Side-chain swaps in a nanobody against a DUF2218 protein from Alcanivorax

The starting design was a nanobody whose CDR loops sat against a helical face and an adjoining loop of the target, a DUF2218 domain-containing protein from Alcanivorax. All structures and binding effects described here were predicted by computation, not measured.

Target sequence: MFTTSATILTEQGQRLITRLGRHWGHKFDVTLSETELYIPFSATSHSRLTLNEGGLTAQISAAEPERLSTLKQVLTDHLQRFAKDQTLVFPWSD

Starting nanobody: QVQLVESGGGLVQAGDSLRVSCAGSGFDFPNYDLGWFRQAPGKEREFVASIDQVYDTEYADSVRGRFTISRDNAESMMYLQMNSLKPEDTAVYYCAATTKVSRDLSHESKYSYWGQGTQVTVSS

Structure prediction before any mutation:
């Protein structure tokens, strides 16, 4: 299992996980709480976005490194498109 | 405004390869599911292939193994690589897009936006 994480500095964290969860809830069996969004992309890949004091932390897990790389791009693109008037920075740990 | 513009169609011989392209503009391309459809003269428009926001793909049985769909979100482009072309592949090829996230992208009613089409003609 390959993993990565990024802590994104933003004041929009709650809005982002709510909008992303609503968006992908039509396709995946997401779990959304006040502080967390869980997205099961497949049996072997998922993402967890957790609110914190400075913004949100995005974690991604996948069974293959190429799939992990694809999901980093997917999540980066979607979060950036949902953000209002802010360029987000995604410092992926891997 | 959302725009989808196909290109790369043409006249080829059976067995040839051809790549058609779809340029998207006026929308957040990475947040859309995408598809290719085709319509031969006198026939209804039919599904060819789809690629969703997480890069999962679907293909019609008639093209599986010969056609490959891909997307380049950085350039807002979708492609259809068509190999081993047959005369029955002759059609106008349309790209389509939707934000309506769905598990089944093979039906044209799922798509909100359509291009004008590009003609592909495969001669014997």
């Amino acid at each position: 299992m390959f993993t990565t994480s990024a802590t994104i500095l933003t004041e929009q964290g709650q809005r982002l996980i709510t909008r992303l969860g609503r968006h992908w809830g039509h396709k995946f069996d997401v779990t959304l709480s006040e502080t967390e969004l869980y997205i099961p992309f497949s049996a072997t890949s998922h993402s967890r976005l957790t609110l914190n004091e400075g913004g949100l932390t995005a974690q991604i897990s996948a069974a293959e490194p190429e799939r992990l790389s694809t999901l980093k791009q997917v999540l980066t693109d979607h979060l950036q498109r949902f953000a209002k008037d802010q360029t987000l920075v995604f410092p992926w740990s891997d | 405004q959302v725009q989808l513009v196909e290109s790369g169609g043409g006249l080829v011989q059976a067995g040839d390869s051809l790549r058609v392209s779809c340029a998207g503009s006026g929308f957040d391309f990475p947040n859309y599911d995408l598809g290719w459809f085709r319509q031969a003269p006198g026939k209804e428009r039919e599904f060819v292939a789809s690629i969703d926001q997480v890069y999962d793909t679907e293909y019609a049985d008639s093209v599986r193994g010969r056609f490959t769909i891909s997307r380049d979100n950085a350039e807002s482009m979708m492609y259809l690589q068509m190999n081993s072309l047959k005369p029955e592949d002759t059609a106008v090829y349309y790209c389509a897009a939707t934000t309506k996230v769905s598990r089944d992208l093979s039906h044209e009613s799922k798509y909100s936006y359509w291009g004008q089409g590009t003609q592909v003609t495969v001669s014997s």

Numbering runs sequentially along each chain, with no antibody scheme. The nanobody's CDR2 lay in the middle, with Gln53 hydrogen bonding to the target's His23, Trp24 and His78, and Val54 resting against its Trp24, Phe28 and Phe41. CDR1 met the helix carrying the target's His78 and Arg81, while CDR3 followed its loop from His26 to Asp29. Every swap below is in the nanobody, and each design was made from and compared with the best so far, called the reference.

The first design swapped Asp52 to Asn and Asp56 to Glu, and its predicted binding seemed weaker than the starting design's. In CDR2, Asp52 had formed a salt bridge with the target's Lys27, and Asp56 another with its Arg67. Asn removes a charge and Glu holds one farther out, so either could have hurt. No reliable pose emerged to tell them apart, and both were dropped.

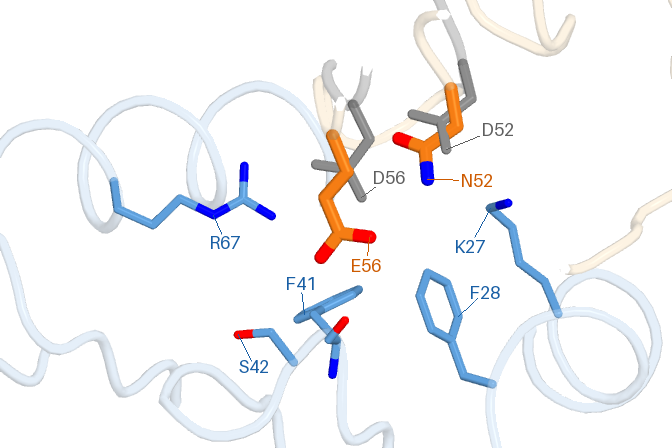
Asp52 to Asn and Asp56 to Glu near the target's Lys27 and Arg67, with old side chains in gray, new ones in orange and target residues in blue. Dashes in these pictures mark polar contacts in a single prediction; the text follows the consensus of the predictions, so the two can differ.

With Asp28 to Leu in CDR1 and Tyr55 to Glu in CDR2, predicted binding fell sharply. Asp28 had rested against the target's Arg81, and Tyr55 had covered its Thr70 and Val74. A charged group is a poor substitute for a ring on that fairly nonpolar patch, but the pose was uncertain and Leu28 may have contributed. Neither swap was kept.

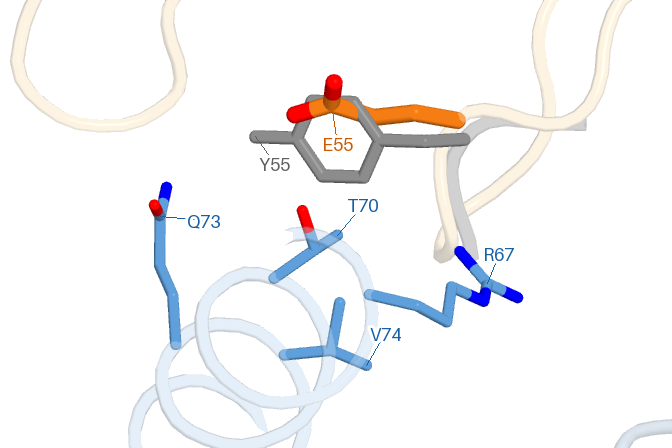
Tyr55 to Glu beside the target's Thr70 and Val74, with the variant overlaid on the earlier design's pose.

For the nanobody carrying Asn31 to Phe and Ser102 to Arg, the modelled association was strongly favored over the reference. In CDR1, Asn31 had hydrogen bonded to the target's His78, whereas Phe31 nestled among its His23, His78, Arg81 and Phe82. In CDR3, Ser102's backbone hydrogen bond to the target's Lys27 gave way to glancing contact between Arg102 and the target's His26 and Lys27. Burying the new ring looked the likelier source of the gain, though the swaps came together. This became the reference.

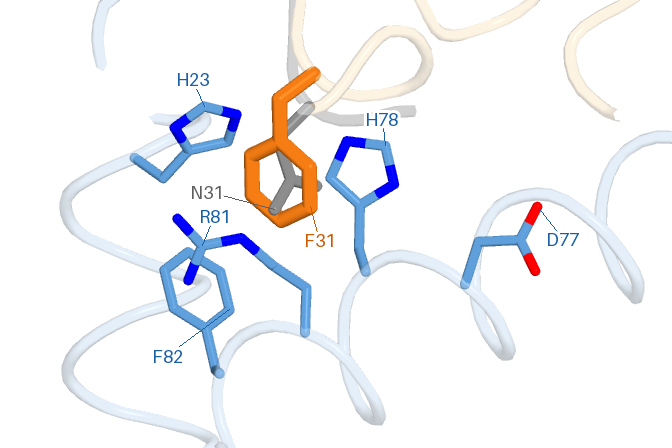
Asn31 to Phe among the target's His23, His78, Arg81 and Phe82.

Asp56 to Asn came out with improved predicted affinity and was carried forward. The salt bridge to the target's Arg67 became a hydrogen bond, and Asn56 also bonded to the backbone of the target's Phe41. An amide can donate hydrogen bonds as well as accept them, which probably suited this spot better than a charge did.

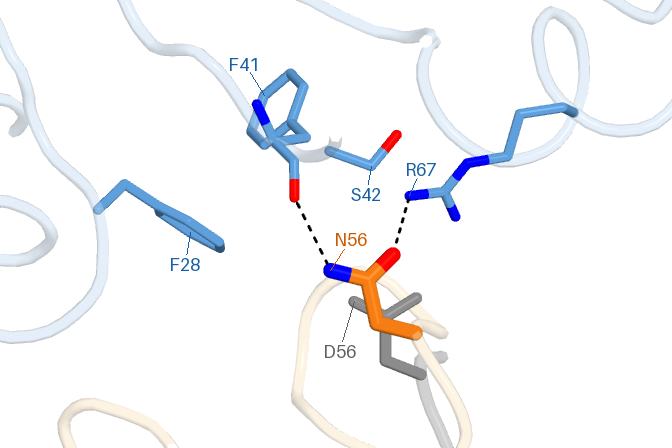
Asp56 to Asn next to the target's Phe41 and Arg67.

Pro30 to Arg, in CDR1, improved computed binding and joined the reference. Proline had only grazed the target's His78, while the long, positive arginine lay against its Asp77 and formed a salt bridge. That apparently outweighed the loss of contact between the nanobody's Asp28 and the target's Arg81.

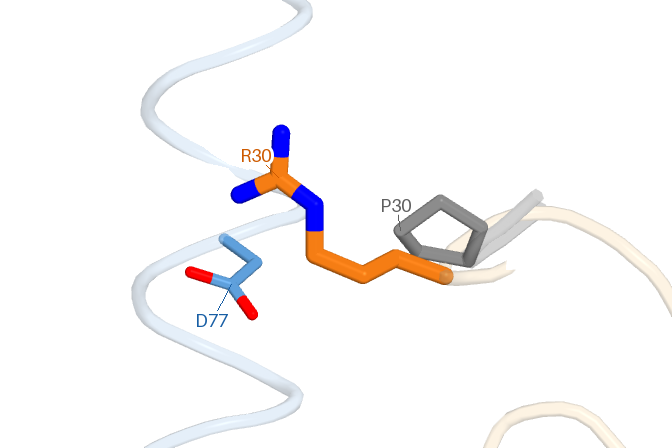
Pro30 to Arg beside the target's Asp77.

Predicted binding strength for Val54 to Tyr was far below the reference, so valine stayed. It had fitted against the target's Trp24, Phe28, Phe41 and Val74, with a backbone hydrogen bond to Arg67. Tyrosine kept all that, reached the target's Lys27 and His78, and hydrogen bonded to Trp24. However, the neighboring Gln53 lost its hydrogen bonds to His23 and Trp24. The ring was probably too bulky for the pocket, gaining contacts at its neighbor's expense.

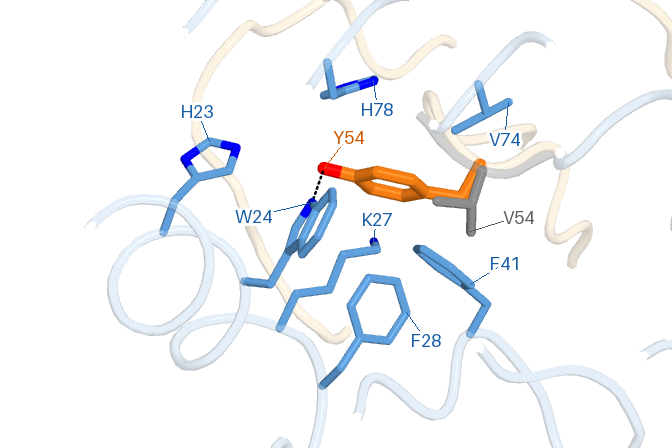
Val54 to Tyr among the target's Trp24, Phe28, Phe41 and Val74.

With Asp33 to Tyr in CDR1 and Arg103 to Leu in CDR3, modelled binding dropped steeply, and the pair was discarded. Asp33 had formed a salt bridge with the target's Lys27, which tyrosine could only lean against. Arg103 had hydrogen bonded to the target's His26 backbone, rested on Lys27 and paired with Asp29, while leucine made no lasting contact. The nanobody's Gln53 also lost its bond to the target's His78. Either lost charge pair could have mattered.

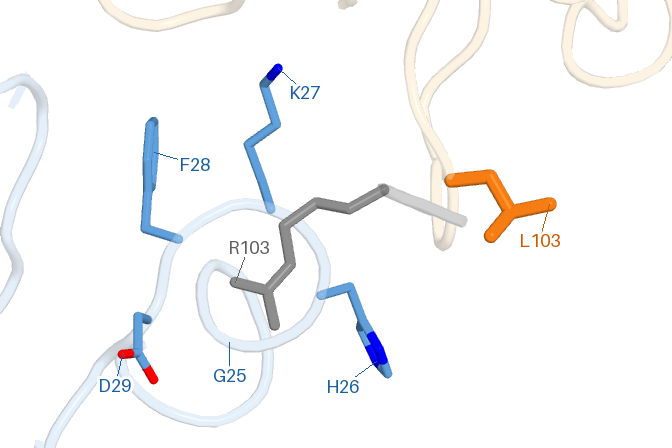
Arg103 to Leu by the target's His26, Lys27 and Asp29.

For Val101 to Tyr, the predicted association was on par with the reference, which stayed unchanged. This CDR3 valine had only brushed the target's His26 and Lys27. Tyrosine lay against Lys27, but extra bulk there seemed to add little.

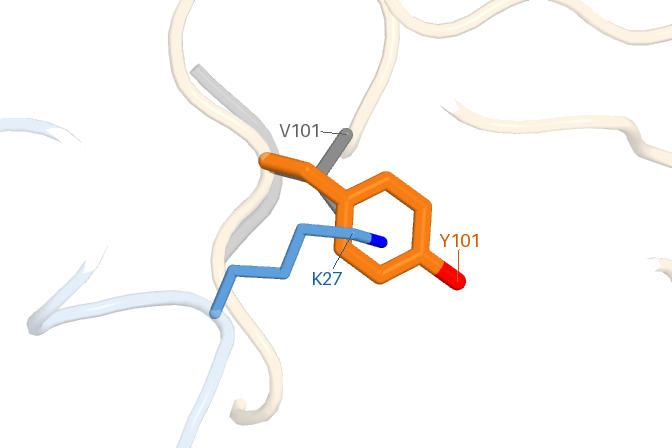
Val101 to Tyr against the target's Lys27.

Arg30 to Pro together with Tyr55 to Phe left computed affinity diminished, and neither was kept. Phe55 covered the target's Thr70 and Val74 as tyrosine had. Restoring proline removed the salt bridge to the target's Asp77, and Phe31 lost touch with that residue too, although it regained the target's Phe82 and the nanobody's Asp28 paired with Arg81 again. Since Arg30 had helped on its own, its removal was the likelier cause.

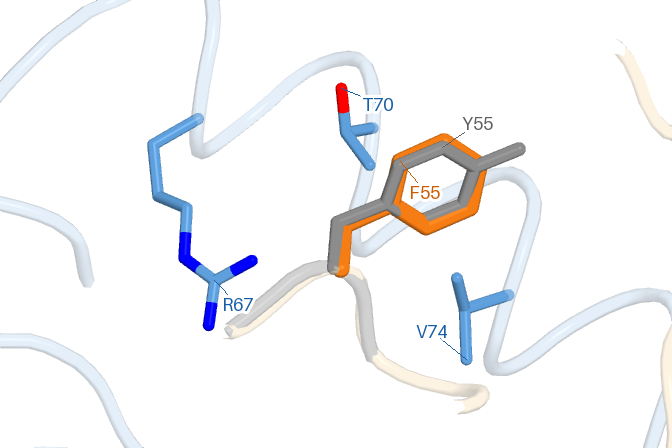
Tyr55 to Phe over the target's Thr70 and Val74.

Asp33 to Ser with Asn56 to Ser greatly weakened predicted binding and was not carried forward. Ser33 lost the salt bridge to the target's Lys27, and Ser56 seemed too short to keep the hydrogen bonds to its Phe41 and Arg67. The nanobody's Asp52 also stopped packing against Lys27, and Gln53 lost its bond to the target's Trp24. Both designs lacking Asp33 had now fared very poorly, though each carried a second swap.

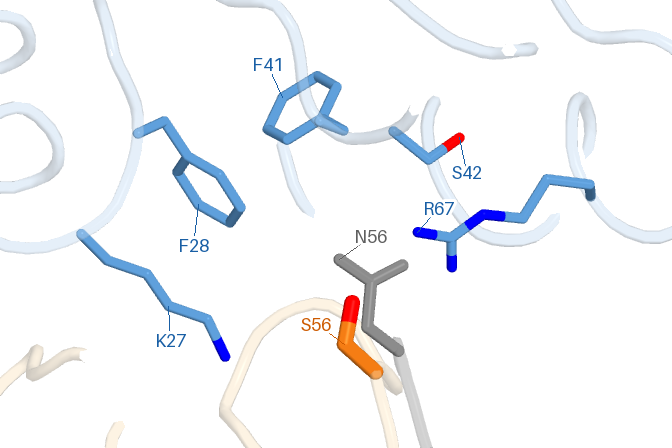
Asn56 to Ser near the target's Lys27, Phe41 and Arg67.

Modelled binding strength for Arg103 to Trp seemed level with the reference, and arginine stayed. Tryptophan only skimmed the target's His26 and Lys27, giving up the backbone hydrogen bond and the salt bridge to Asp29, while Gln53 lost its bond to the target's Trp24. The contacts did not explain why this cost so little.

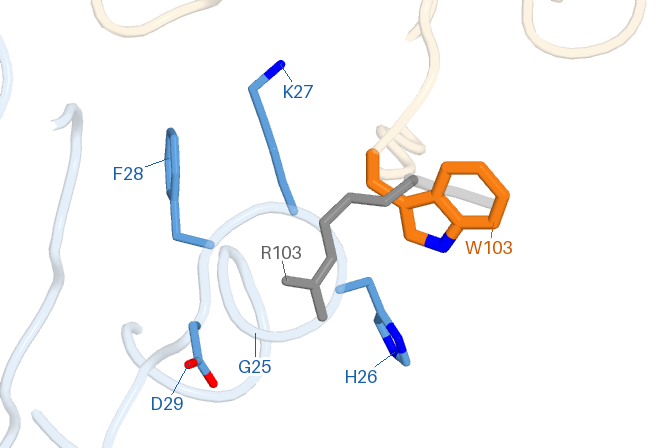
Arg103 to Trp alongside the target's His26, Lys27 and Asp29.

With Phe31 to Leu in place, predicted binding fell, so phenylalanine was retained. The ring had spanned the target's Asp77, His78 and Arg81, but leucine missed Asp77. The nanobody's Asp28 regained its salt bridge with Arg81, while Arg30 came close to that same positive residue. This single swap suggested that a broad, flat side chain suited the site better than a smaller, branched one.

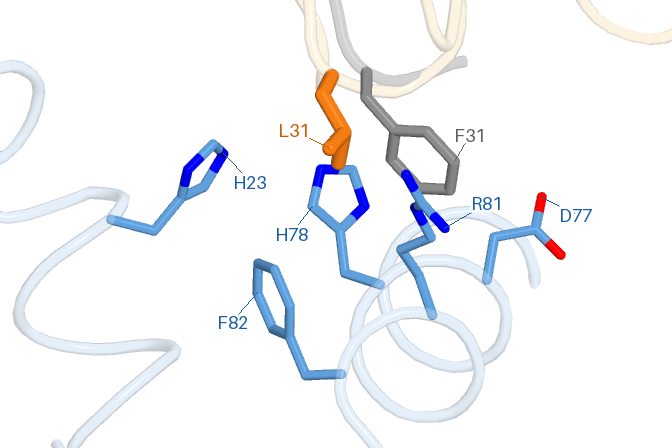
Phe31 to Leu near the target's Asp77, His78 and Arg81.

For Arg103 to Val, the computed association matched the reference, and the swap was not adopted. Valine rested on the target's Lys27 without arginine's bonds to His26 and Asp29. Those bonds looked dispensable, which made Asp33 the stronger suspect in the earlier design with Tyr33 and Leu103.

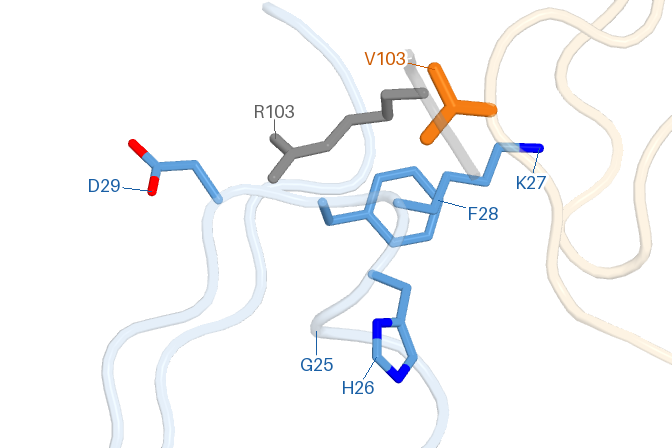
Arg103 to Val by the target's Lys27 and Asp29.

Phe31 to Leu combined with Arg103 to Ser gave reduced predicted affinity, leaving the reference as it was. Leu31 touched the target's His23, His78 and Arg81 but again missed Asp77, and the nanobody's Asp28 and Arg30 again approached Arg81. Ser103 kept only slight contact with the target's Lys27. The outcome resembled that of Leu31 alone, so serine probably added little harm.

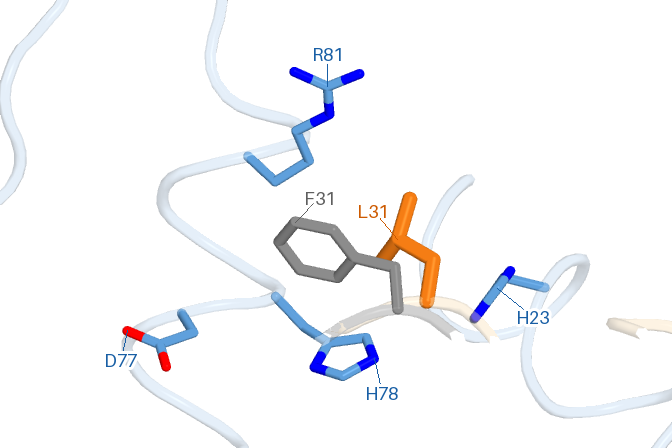
Phe31 to Leu beside the target's His23, His78 and Arg81.

Thr99 to Gly with Val101 to Pro, both in CDR3, improved modelled binding and gave a new reference. Gly99 gave up threonine's faint contact with the target's His23. Where valine had skimmed the target's loop, Pro101 settled against its His23, Trp24 and Lys27. The nanobody's Arg103 also gained packing and a backbone hydrogen bond with the target's Phe28. Glycine's freedom and proline's rigid ring may have reshaped CDR3 together, but neither was tested alone.

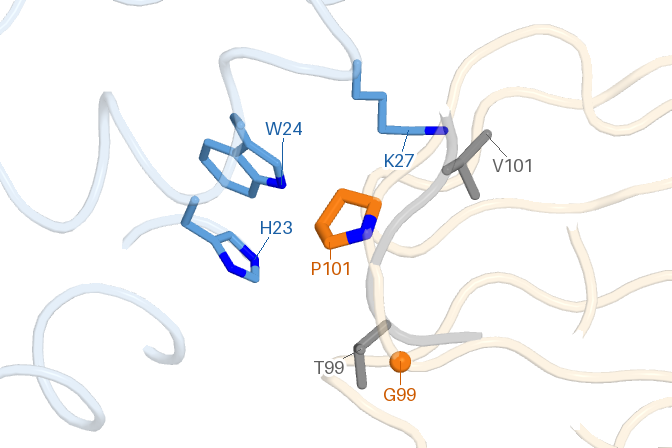
Thr99 to Gly and Val101 to Pro near the target's His23, Trp24 and Lys27.

Predicted binding strength for Arg103 to Glu was about level with that new reference, so arginine remained. Glutamate lost the bonds to the target's His26, Phe28 and Asp29 and only grazed His26 and Lys27, while the nanobody's Arg102 moved against His26. Even reversing the charge was tolerated, perhaps because solvent weakens charge interactions at the edge of an interface.

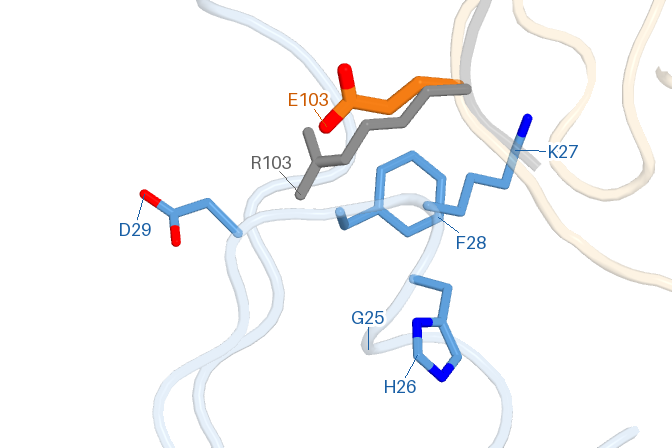
Arg103 to Glu along the target's loop from His26 to Asp29.

The best design overall carried Pro30 to Arg, Asn31 to Phe, Asp56 to Asn, Thr99 to Gly, Val101 to Pro and Ser102 to Arg. It was predicted to bind far better than the start, with a confidently modelled interface.

Final nanobody: QVQLVESGGGLVQAGDSLRVSCAGSGFDFRFYDLGWFRQAPGKEREFVASIDQVYNTEYADSVRGRFTISRDNAESMMYLQMNSLKPEDTAVYYCAATGKPRRDLSHESKYSYWGQGTQVTVSS

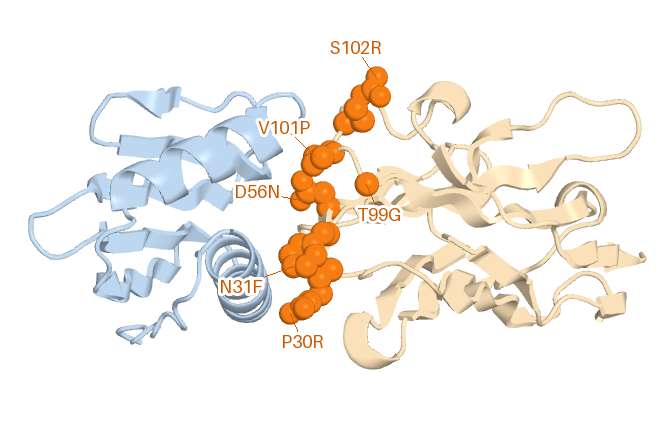
The final complex, with the target in pale blue, the nanobody in pale orange and side chains that differ from the start as orange spheres.

For this target, the predictions favored an aromatic ring at nanobody position 31 against the target's His78 and Arg81, and a long positive side chain at 30 for its Asp77. In CDR2 they favored a compact hydrophobic residue at 54, leaving room for Gln53's hydrogen bonds, and an amide at 56 between the target's Phe41 backbone and Arg67. Paired swaps gave less direct support for acids at 33 and 52 around the target's Lys27, a ring at 55 over its Thr70 and Val74, and Gly99 with Pro101. Position 103 tolerated very different side chains despite arginine's contacts. The changes to avoid were a bulky ring at 54, leucine in place of the ring at 31 and, more tentatively, a negative charge at 55 or the loss of either acid beside Lys27.